Replacements in a nanobody against a DUF5076 domain-containing protein

Target, a DUF5076 domain-containing protein from Xanthomonadaceae (possibly a single domain of it): MKPLVIPPAAQRDESARQLISAWAAEKGLHCTLNIGMWHNSGRDEPASWGILLSDLARHAANALQEEYGLDSGDTLARIRQAFDMELADPTSDTTGAFNHGHS

Starting binder, a 122-residue nanobody (VHH): QVQLQESGGGLVQPGGSLTLSCAASGYTSSIFAVGWFRQAPGKENEGVAAIILKFNSTTYADSVKGRFTISRDNAKDTVYLRMNSLKPEDTAIYYCASVPLNRRFSEEYDYWGQGTQVTVSS

Backbone model:
Amino acid sequence: MKPLVIPPAAQRDESARQLISAWAAEKGLHCTLNIGMWHNSGRDEPASWGILLSDLARHAANALQEEYGLDSGDTLARIRQAFDMELADPTSDTTGAFNHGHS
Amino acid sequence: QVQLQESGGGLVQPGGSLTLSCAASGYTSSIFAVGWFRQAPGKENEGVAAIILKFNSTTYADSVKGRFTISRDNAKDTVYLRMNSLKPEDTAIYYCASVPLNRRFSEEYDYWGQGTQVTVSS
Repeated sequence: MKPLVIPPAAQRDESARQLISAWAAEKGLHCTLNIGMWHNSGRDEPASWGILLSDLARHAANALQEEYGLDSGDTLARIRQAFDMELADPTSDTTGAFNHGHS
Repeated sequence: QVQLQESGGGLVQPGGSLTLSCAASGYTSSIFAVGWFRQAPGKENEGVAAIILKFNSTTYADSVKGRFTISRDNAKDTVYLRMNSLKPEDTAIYYCASVPLNRRFSEEYDYWGQGTQVTVSS
């Protein structure tokens, strides 16, 4: 078993930082998040996580368009709708574990 | 390609007030965030306040909360640091710095001003 490939840009940039590792494992979503990176530099970390999640949605939409030809605008709208609905009323009170990982 | 210039520093008595300005020029539409930092003689550079421009999201170091306010001009090319109830320990060279949009996930500030001196003494 191997993790996903490290992107070439992250391999080239000696200052690159991994921000998230997410796994479907043990009946849930298990995450390691690089918590505190922006907070320790004096910036609004909740807002920065919000921006990151938005960029991930756009990356997913671009990948779905490239792989399956799905319209990216429609895909983004559907991602946003599911995201908002899950935050407002999560499908299950049983959540996957996630771990804070730094160092 | 952003250039930052601080102004507004000077000598003030304890309990006094100053407002610093950080004027940005060049490709200013690409600025994601601006921060104020300070360095006292013989001490490490420390973050004082920061703003994420799109959301007007502000943060402050514990040592200045309630005394300092970071804000921006409605024209979006100038960021201010209003400093009230100044103390001798606030004496430092104050720098503004910016993070470009394409580096918004980095912890670093890419562009720095040359600094302005603030001295608080009786």

The site on the target comprised Met37, Trp38, Ser41, Ala47, Ser48, Ile51, Leu52 and Asp55 in helices, and Asp13, Ser15, Ala16, Arg17, Leu19, Gly42, Arg43 and Asp44 in loops. Residues were numbered sequentially along each chain, without an antibody numbering scheme. All structures and effects on binding came from computer modelling, and none was measured. Each mutant was made from, and compared with, the current lead, meaning the best design up to that point.

Mutant 1. S106F and Y109W were made together in CDR3 of the starting binder, where Ser106 formed a backbone hydrogen bond to target Arg43 and Tyr109 lay against the same arginine. The mutant was predicted to bind more tightly and became the current lead. Phe106 kept the backbone bond and reached target Arg17, while Trp109 stayed against Arg43 and hydrogen-bonded to the backbone of target Ser41. Nearby, binder Val99 met Arg43, binder Glu108 formed a salt bridge with Arg17, and the backbone bond of binder Glu107 moved from Arg43 to Ser41. Broad aromatic surfaces probably suited the two arginines, although neither replacement could be credited separately.

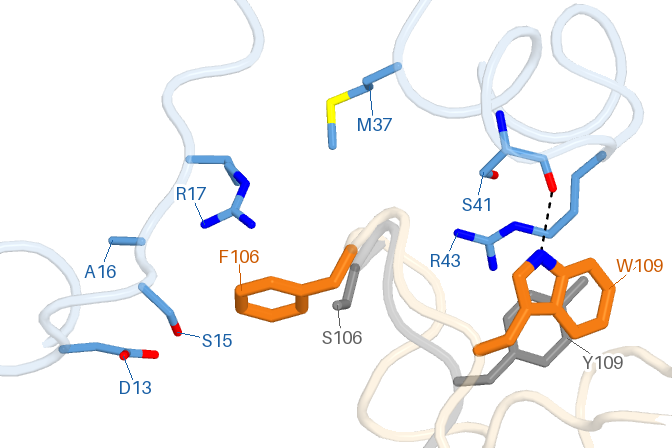
S106F and Y109W, with old side chains in gray, new ones in orange, and target residues including Arg17, Ser41 and Arg43 in blue. Each close-up shows one of several predicted models, with close polar atoms joined by dashes; the discussion ignores those that don't recur across predictions.

Mutant 2. A33T replaced a CDR1 alanine that only grazed target Arg43. Predicted binding was improved, and the replacement was carried forward. Thr33 rested against Arg43, binder Arg104 gained a backbone hydrogen bond to that arginine, and binder Glu107 packed against target Ser41, though binder Thr59 lost its bond to the backbone of target Gly42. The modestly larger side chain may have filled a gap beside Arg43.

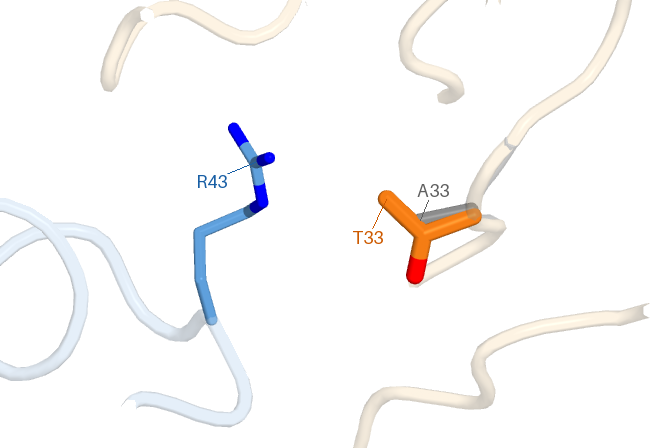
A33T beside target Arg43.

Mutant 3. Phe32 in CDR1, which lay against target Ile51, was changed by F32L. This mutant ranked worse than the current lead and was set aside. Leu32 only brushed target Ile51 and Arg43. Binder Thr33 also came away from Arg43, and binder Phe105 lost its backbone hydrogen bond to target Trp38. Although hydrophobic, leucine apparently lacked the reach or flat shape with which the ring covered Ile51.

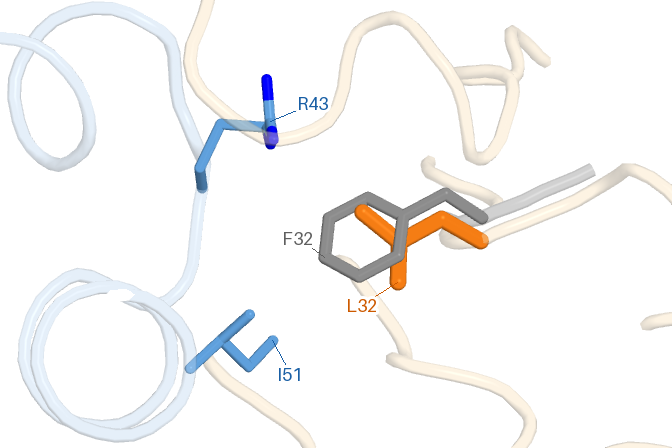
F32L with target Arg43 and Ile51.

Mutant 4. F32L was combined with R104K in CDR3. Phe32 contacted target Ile51, and Arg104 made a salt bridge with target Asp55 as well as its backbone bond to target Arg43. Predicted binding was far weaker, and neither replacement was kept. Leu32 left Ile51, and the same Thr33 and Phe105 contacts were lost from the binder as in mutant 3. Lys104 retained both of the arginine's interactions and touched Ile51, but sat near the positive charge of target Arg58. The larger drop than with F32L alone suggested that lysine added a cost, perhaps through repulsion.

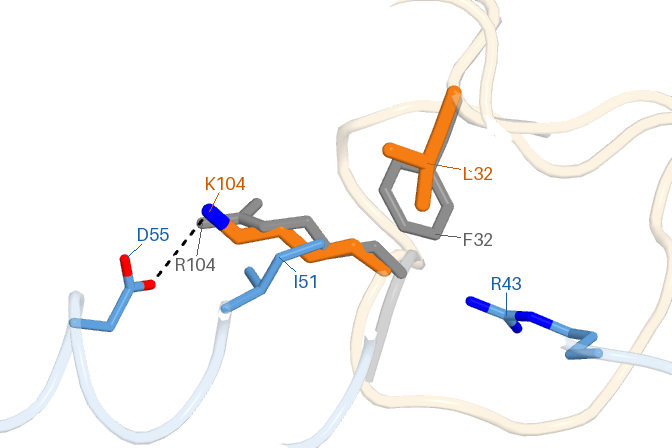
R104K and F32L with target Arg43, Ile51 and Asp55.

Mutant 5. T33I exchanged the CDR1 threonine lying against target Arg43 for a larger, wholly nonpolar residue. The result was a poorer predicted binder, so Thr33 stayed. Ile33 still contacted Arg43, now joined by binder Thr59, while binder Glu107 lost its packing against target Ser41. These shifts did not clearly explain the result, though threonine's smaller size or hydroxyl may have been better suited to a charged neighbour.

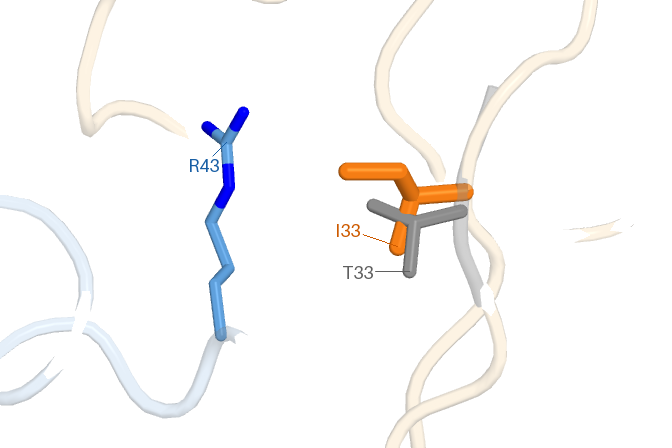
T33I next to target Arg43.

Mutant 6. R104H and E107V altered two charged CDR3 residues. Arg104 paired with target Asp55 and bonded through its backbone to target Arg43, while Glu107 paired with target Arg17 and touched target Met37 and Ser41. The mutant was predicted to bind much more weakly and was dropped. His104 kept only the backbone bond, and Val107 lay against Arg17 and Met37 with a backbone bond to Ser41. Binder Phe106 and Glu108 both lost their contacts with Arg17. The disappearance of three salt bridges at once was a plausible cause, but the share of each replacement was unknown.

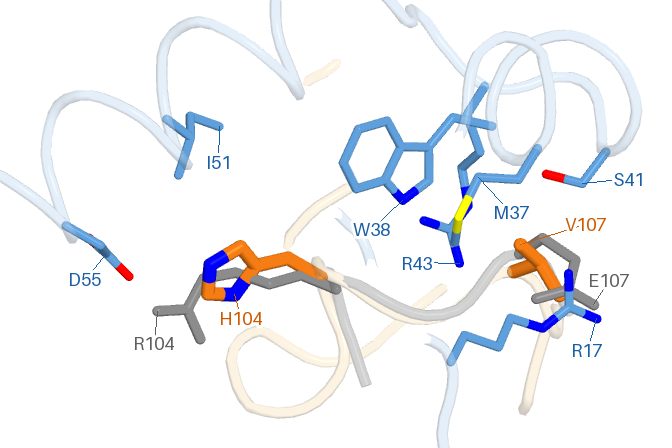
E107V and R104H among target residues including Arg17, Met37, Arg43 and Asp55.

Mutant 7. F105I replaced a CDR3 ring that touched target Leu19, Trp38, Ile51, Leu52 and Asp55, on a residue whose backbone also bonded to Trp38. Predicted binding was reduced, and the current lead stood. Ile105 kept the backbone bond but packed against only Trp38 and Leu52. Binder Arg104 came close to target Ile51 and Arg58, and binder Phe106 left target Arg17. Isoleucine was probably too small to span this largely hydrophobic patch.

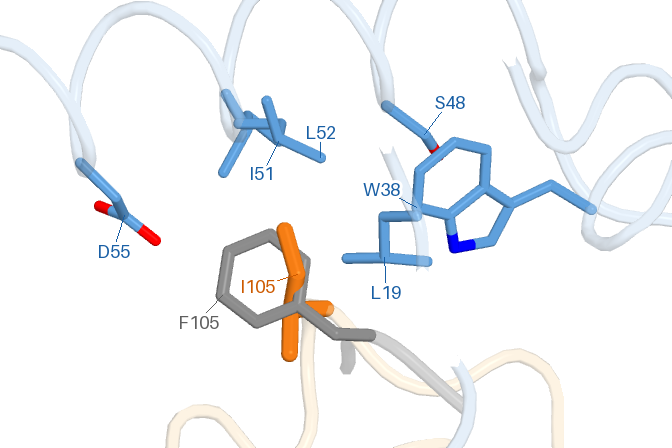
F105I with target Leu19, Trp38, Ser48, Ile51, Leu52 and Asp55.

Mutant 8. F32S put a small polar residue in place of the CDR1 ring on target Ile51. The mutant ranked worse and was not retained. Ser32 made no lasting contact with the target. Binder Thr33 and Glu107 lost their packing against target Arg43 and Ser41, respectively, and binder Arg104 lay against Ile51, near the like charge of target Arg58. Removing the ring seemed to disturb more than its own contact.

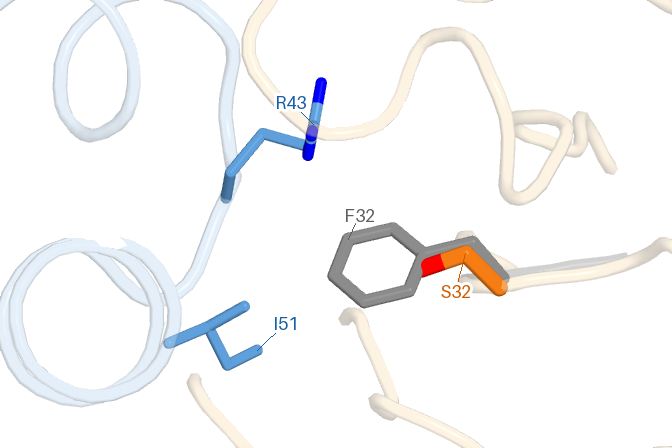
F32S shown with target Arg43 and Ile51.

Mutant 9. With F32I, the same phenylalanine on target Ile51 became a β-branched hydrophobic residue. This gave a far poorer predicted binder, and Phe32 remained. Ile32 found no stable partner on the target. The binder's Thr33 and Glu107 lost the same packing as with serine, its Phe105 lost the backbone bond to target Trp38, and its Arg104 again neared target Arg58. Branching close to the backbone may have strained the loop, but the contacts did not fully explain why isoleucine cost more than serine or leucine.

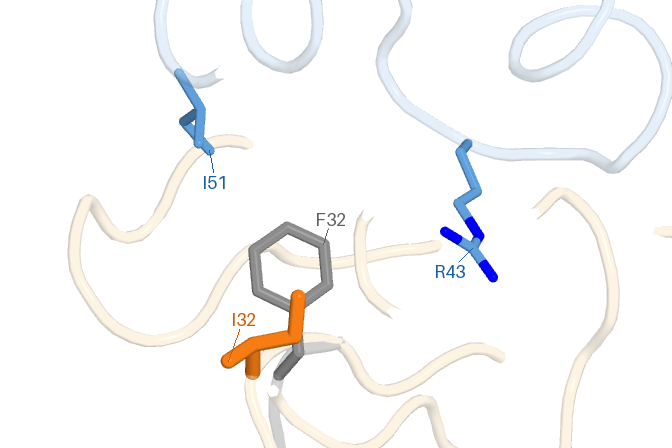
F32I alongside target Arg43 and Ile51.

Mutant 10. T33W in CDR1 and T59W in CDR2 replaced threonines that touched target Arg43 and Asp44, respectively. Predicted binding was weaker, and both threonines were kept. Trp33 contacted Arg43, and Trp59 spread across target Gly42, Arg43 and Asp44. Binder Val99, however, lost Arg43, and the CDR3 backbone bonds were rearranged: Arg104 switched from Arg43 to target Trp38, Phe105 released Trp38, and Glu107 bonded to Arg43. The added bulk may have crowded CDR3 out of a better arrangement.

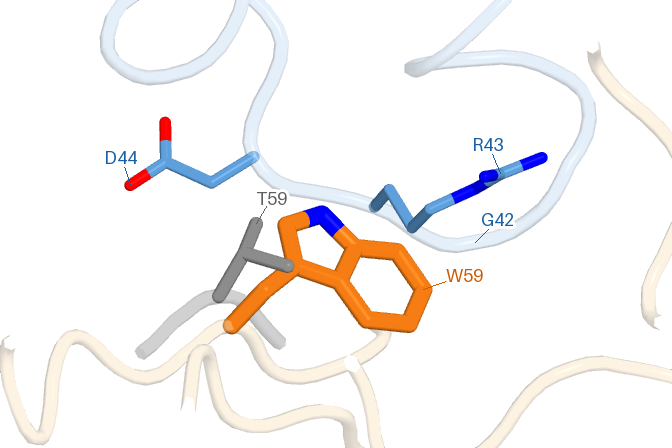
T59W with target Gly42, Arg43 and Asp44.

Mutant 11. V99T swapped a methyl group for a hydroxyl on the CDR3 valine that packed against target Arg43. The mutant ranked far worse and was discarded. Thr99 still touched Arg43 and even hydrogen-bonded to it, but that arginine lost its packing with binder Thr33 and its bond to the backbone of binder Arg104. The hydroxyl possibly drew Arg43 into a less favorable position, so that one new bond displaced more useful contacts.

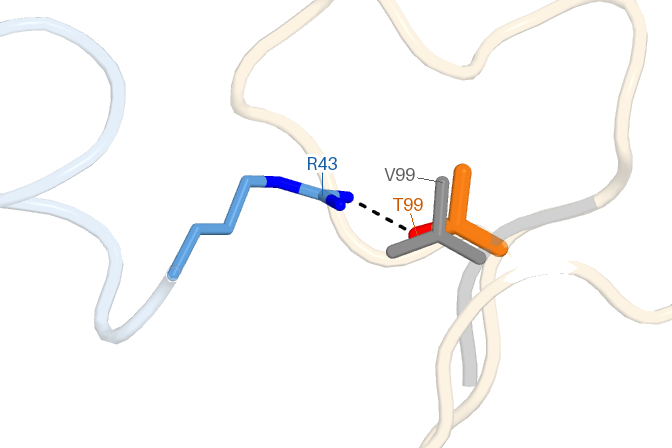
V99T beside target Arg43.

Mutant 12. V99E and F105Y were introduced in CDR3, where Val99 contacted target Arg43 and Phe105 covered the patch around target Trp38, Ile51 and Leu52. Predicted binding was greatly reduced, leaving the current lead in place. The mutant could not be placed reliably on the target, so no new contacts could be assigned. Burying a charge or a hydroxyl among closely packed residues may have been costly, but this was conjecture.

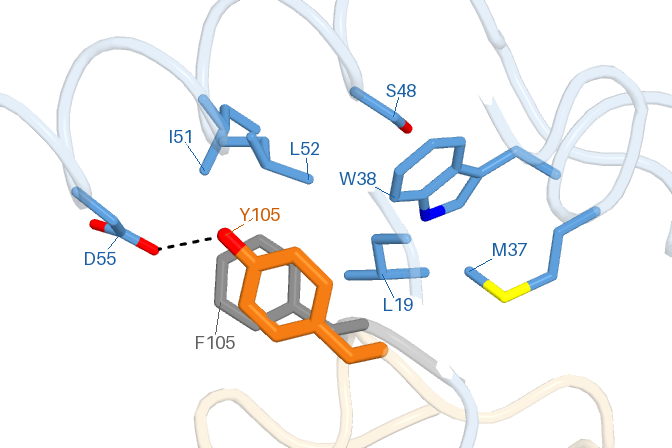
F105Y with target residues including Leu19, Trp38, Ile51 and Leu52.

Mutant 13. I52K placed a positive charge in CDR2, at an isoleucine lying against target Asp44. The mutant was predicted to bind far more weakly and was not taken further. Its modelled position on the target was uncertain, so contacts offered no explanation. Although lysine can pair with aspartate, a long charged side chain may not have fitted the space occupied by isoleucine.

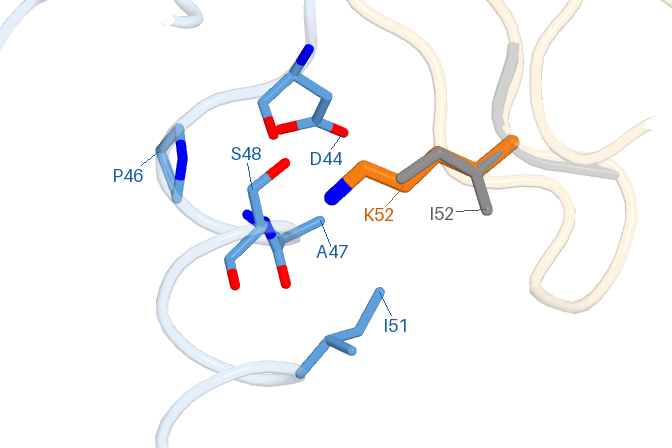
I52K, overlaid on the current lead's pose, with target Asp44, Pro46, Ala47, Ser48 and Ile51.

Mutant 14. S57A removed the CDR2 hydroxyl that hydrogen-bonded to target Asp44, and F105G removed the CDR3 ring from the patch around target Trp38 and Leu52. The pair ranked far worse, and neither was adopted. No dependable binding geometry emerged. Loss of the ring was a likely contributor, given the result with F105I, but the effect of S57A could not be separated from it.

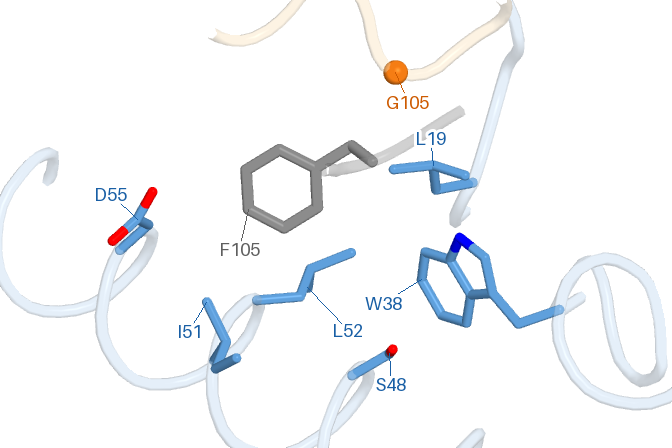
F105G, overlaid on the current lead's pose, with target residues including Trp38, Ile51 and Leu52.

Mutant 15. A50S in CDR2 was paired with E107P in CDR3. Ala50 just reached target Gly42, while Glu107 formed a salt bridge with target Arg17 and touched target Met37 and Ser41. Predicted binding was stronger, and this mutant became the current lead. Ser50 made only glancing contact with target Gly42 and Asp44, and Pro107 lay against Arg17 and Met37. Proline may have stiffened the loop in a useful shape, making up for the lost salt bridge, although a contribution from serine could not be excluded.

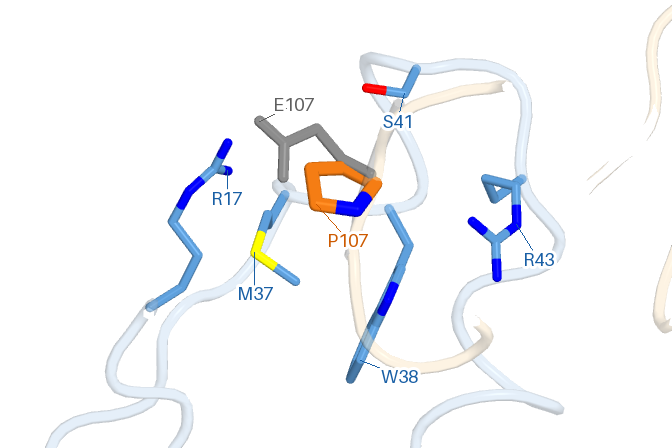
E107P with target Arg17, Met37, Trp38, Ser41 and Arg43.

Mutant 16. R104K and P107Q changed the CDR3 arginine that engaged target Asp55 and Arg43 and the proline on target Arg17 and Met37. The mutant was a poorer predicted binder and was set aside. Lys104 again kept the salt bridge and backbone bond, touched target Ile51 and sat near target Arg58. Gln107 retained Met37 and made a backbone bond to target Ser41, but lost Arg17. Charge repulsion, a more flexible loop, or both could have been responsible.

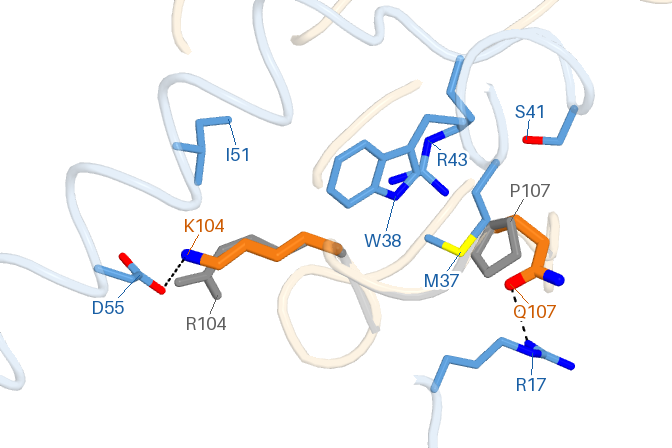
P107Q and R104K among target residues including Arg17, Met37, Ile51 and Asp55.

Mutant 17. F106G removed the side chain of a CDR3 residue that, in the current lead, touched target Ser15 and bonded through its backbone to target Arg43. Predicted binding was reduced, so Phe106 stayed. Gly106 kept the backbone bond, and binder Pro107 and Glu108 gained others to target Ser41 and Arg43, respectively, while binder Thr33 lost Arg43. The extra bonds apparently did not offset the lost packing or the flexibility of glycine.

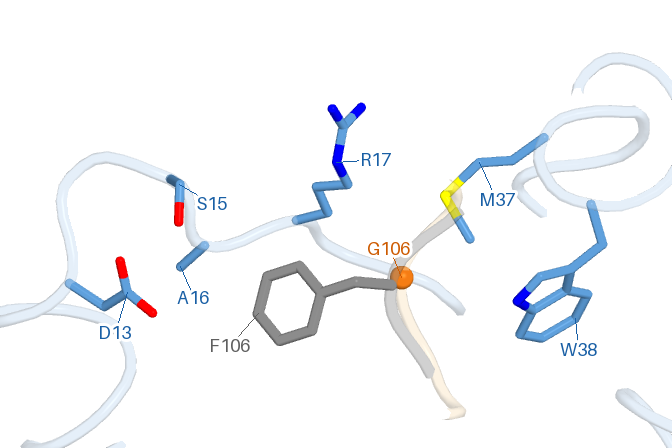
F106G with target residues including Asp13, Ser15, Ala16 and Arg17.

Mutant 18. I52L and T58K were made in CDR2, where Ile52 packed against target Asp44 and Thr58 only skirted it. Predicted binding was essentially unchanged, and the current lead was retained. Leu52 lightly touched target Ala47 and Ile51, and Lys58 remained at the fringe of Asp44 without forming a salt bridge. Both replacements seemed to be tolerated, unless opposing effects cancelled.

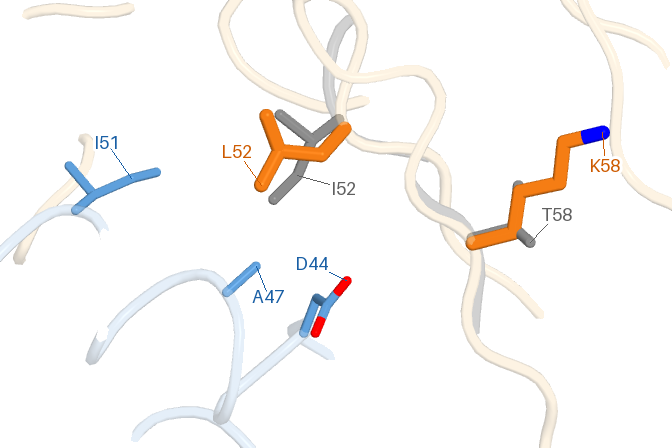
I52L and T58K with target Asp44, Ala47 and Ile51.

The best design was mutant 15, which carried A33T, A50S, S106F, E107P and Y109W. It ranked far better than the starting nanobody, and its interface was predicted with confidence.

Final sequence: QVQLQESGGGLVQPGGSLTLSCAASGYTSSIFTVGWFRQAPGKENEGVASIILKFNSTTYADSVKGRFTISRDNAKDTVYLRMNSLKPEDTAIYYCASVPLNRRFFPEWDYWGQGTQVTVSS

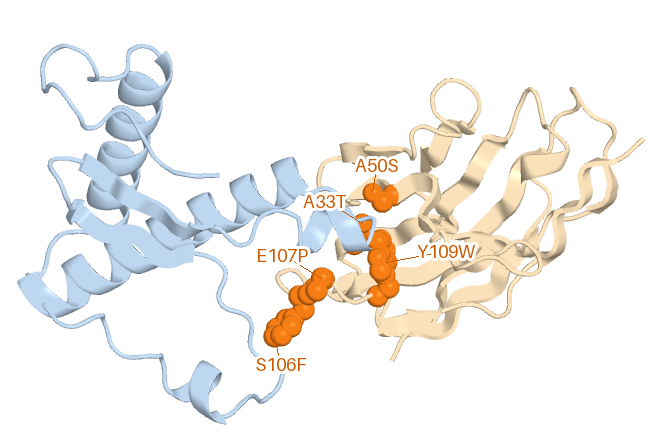
The whole final complex, with the target in pale blue, the binder in pale orange, and side chains that differ from the start as orange spheres.

Against this target, the predictions favored aromatic cover of the helical surface around Trp38, Ile51 and Leu52, supplied by phenylalanines at binder positions 32 and 105. They also favored a close fit around target Arg43, with threonine at binder position 33, nonpolar valine at 99, tryptophan at 109, and backbone bonds from 104 and 106. The binder's Phe106, Pro107 and Glu108 covered the neighbouring target residues Ser15, Arg17 and Met37, although Trp109 and Pro107 were never assessed alone. Arginine appeared preferable at binder position 104, opposite target Asp55, while binder Ile52, Ser57 and Thr59 gave target Asp44 packing and a hydrogen bond.

The predictions disfavored smaller side chains at binder positions 32, 105 and 106, more bulk than threonine at 33, a polar group at 99, and lysine at 52 or, less certainly, at 104. Overall, they favored preserving the aromatic contacts and the fit around target Arg43 over adding hydrogen bonds or seemingly complementary charges.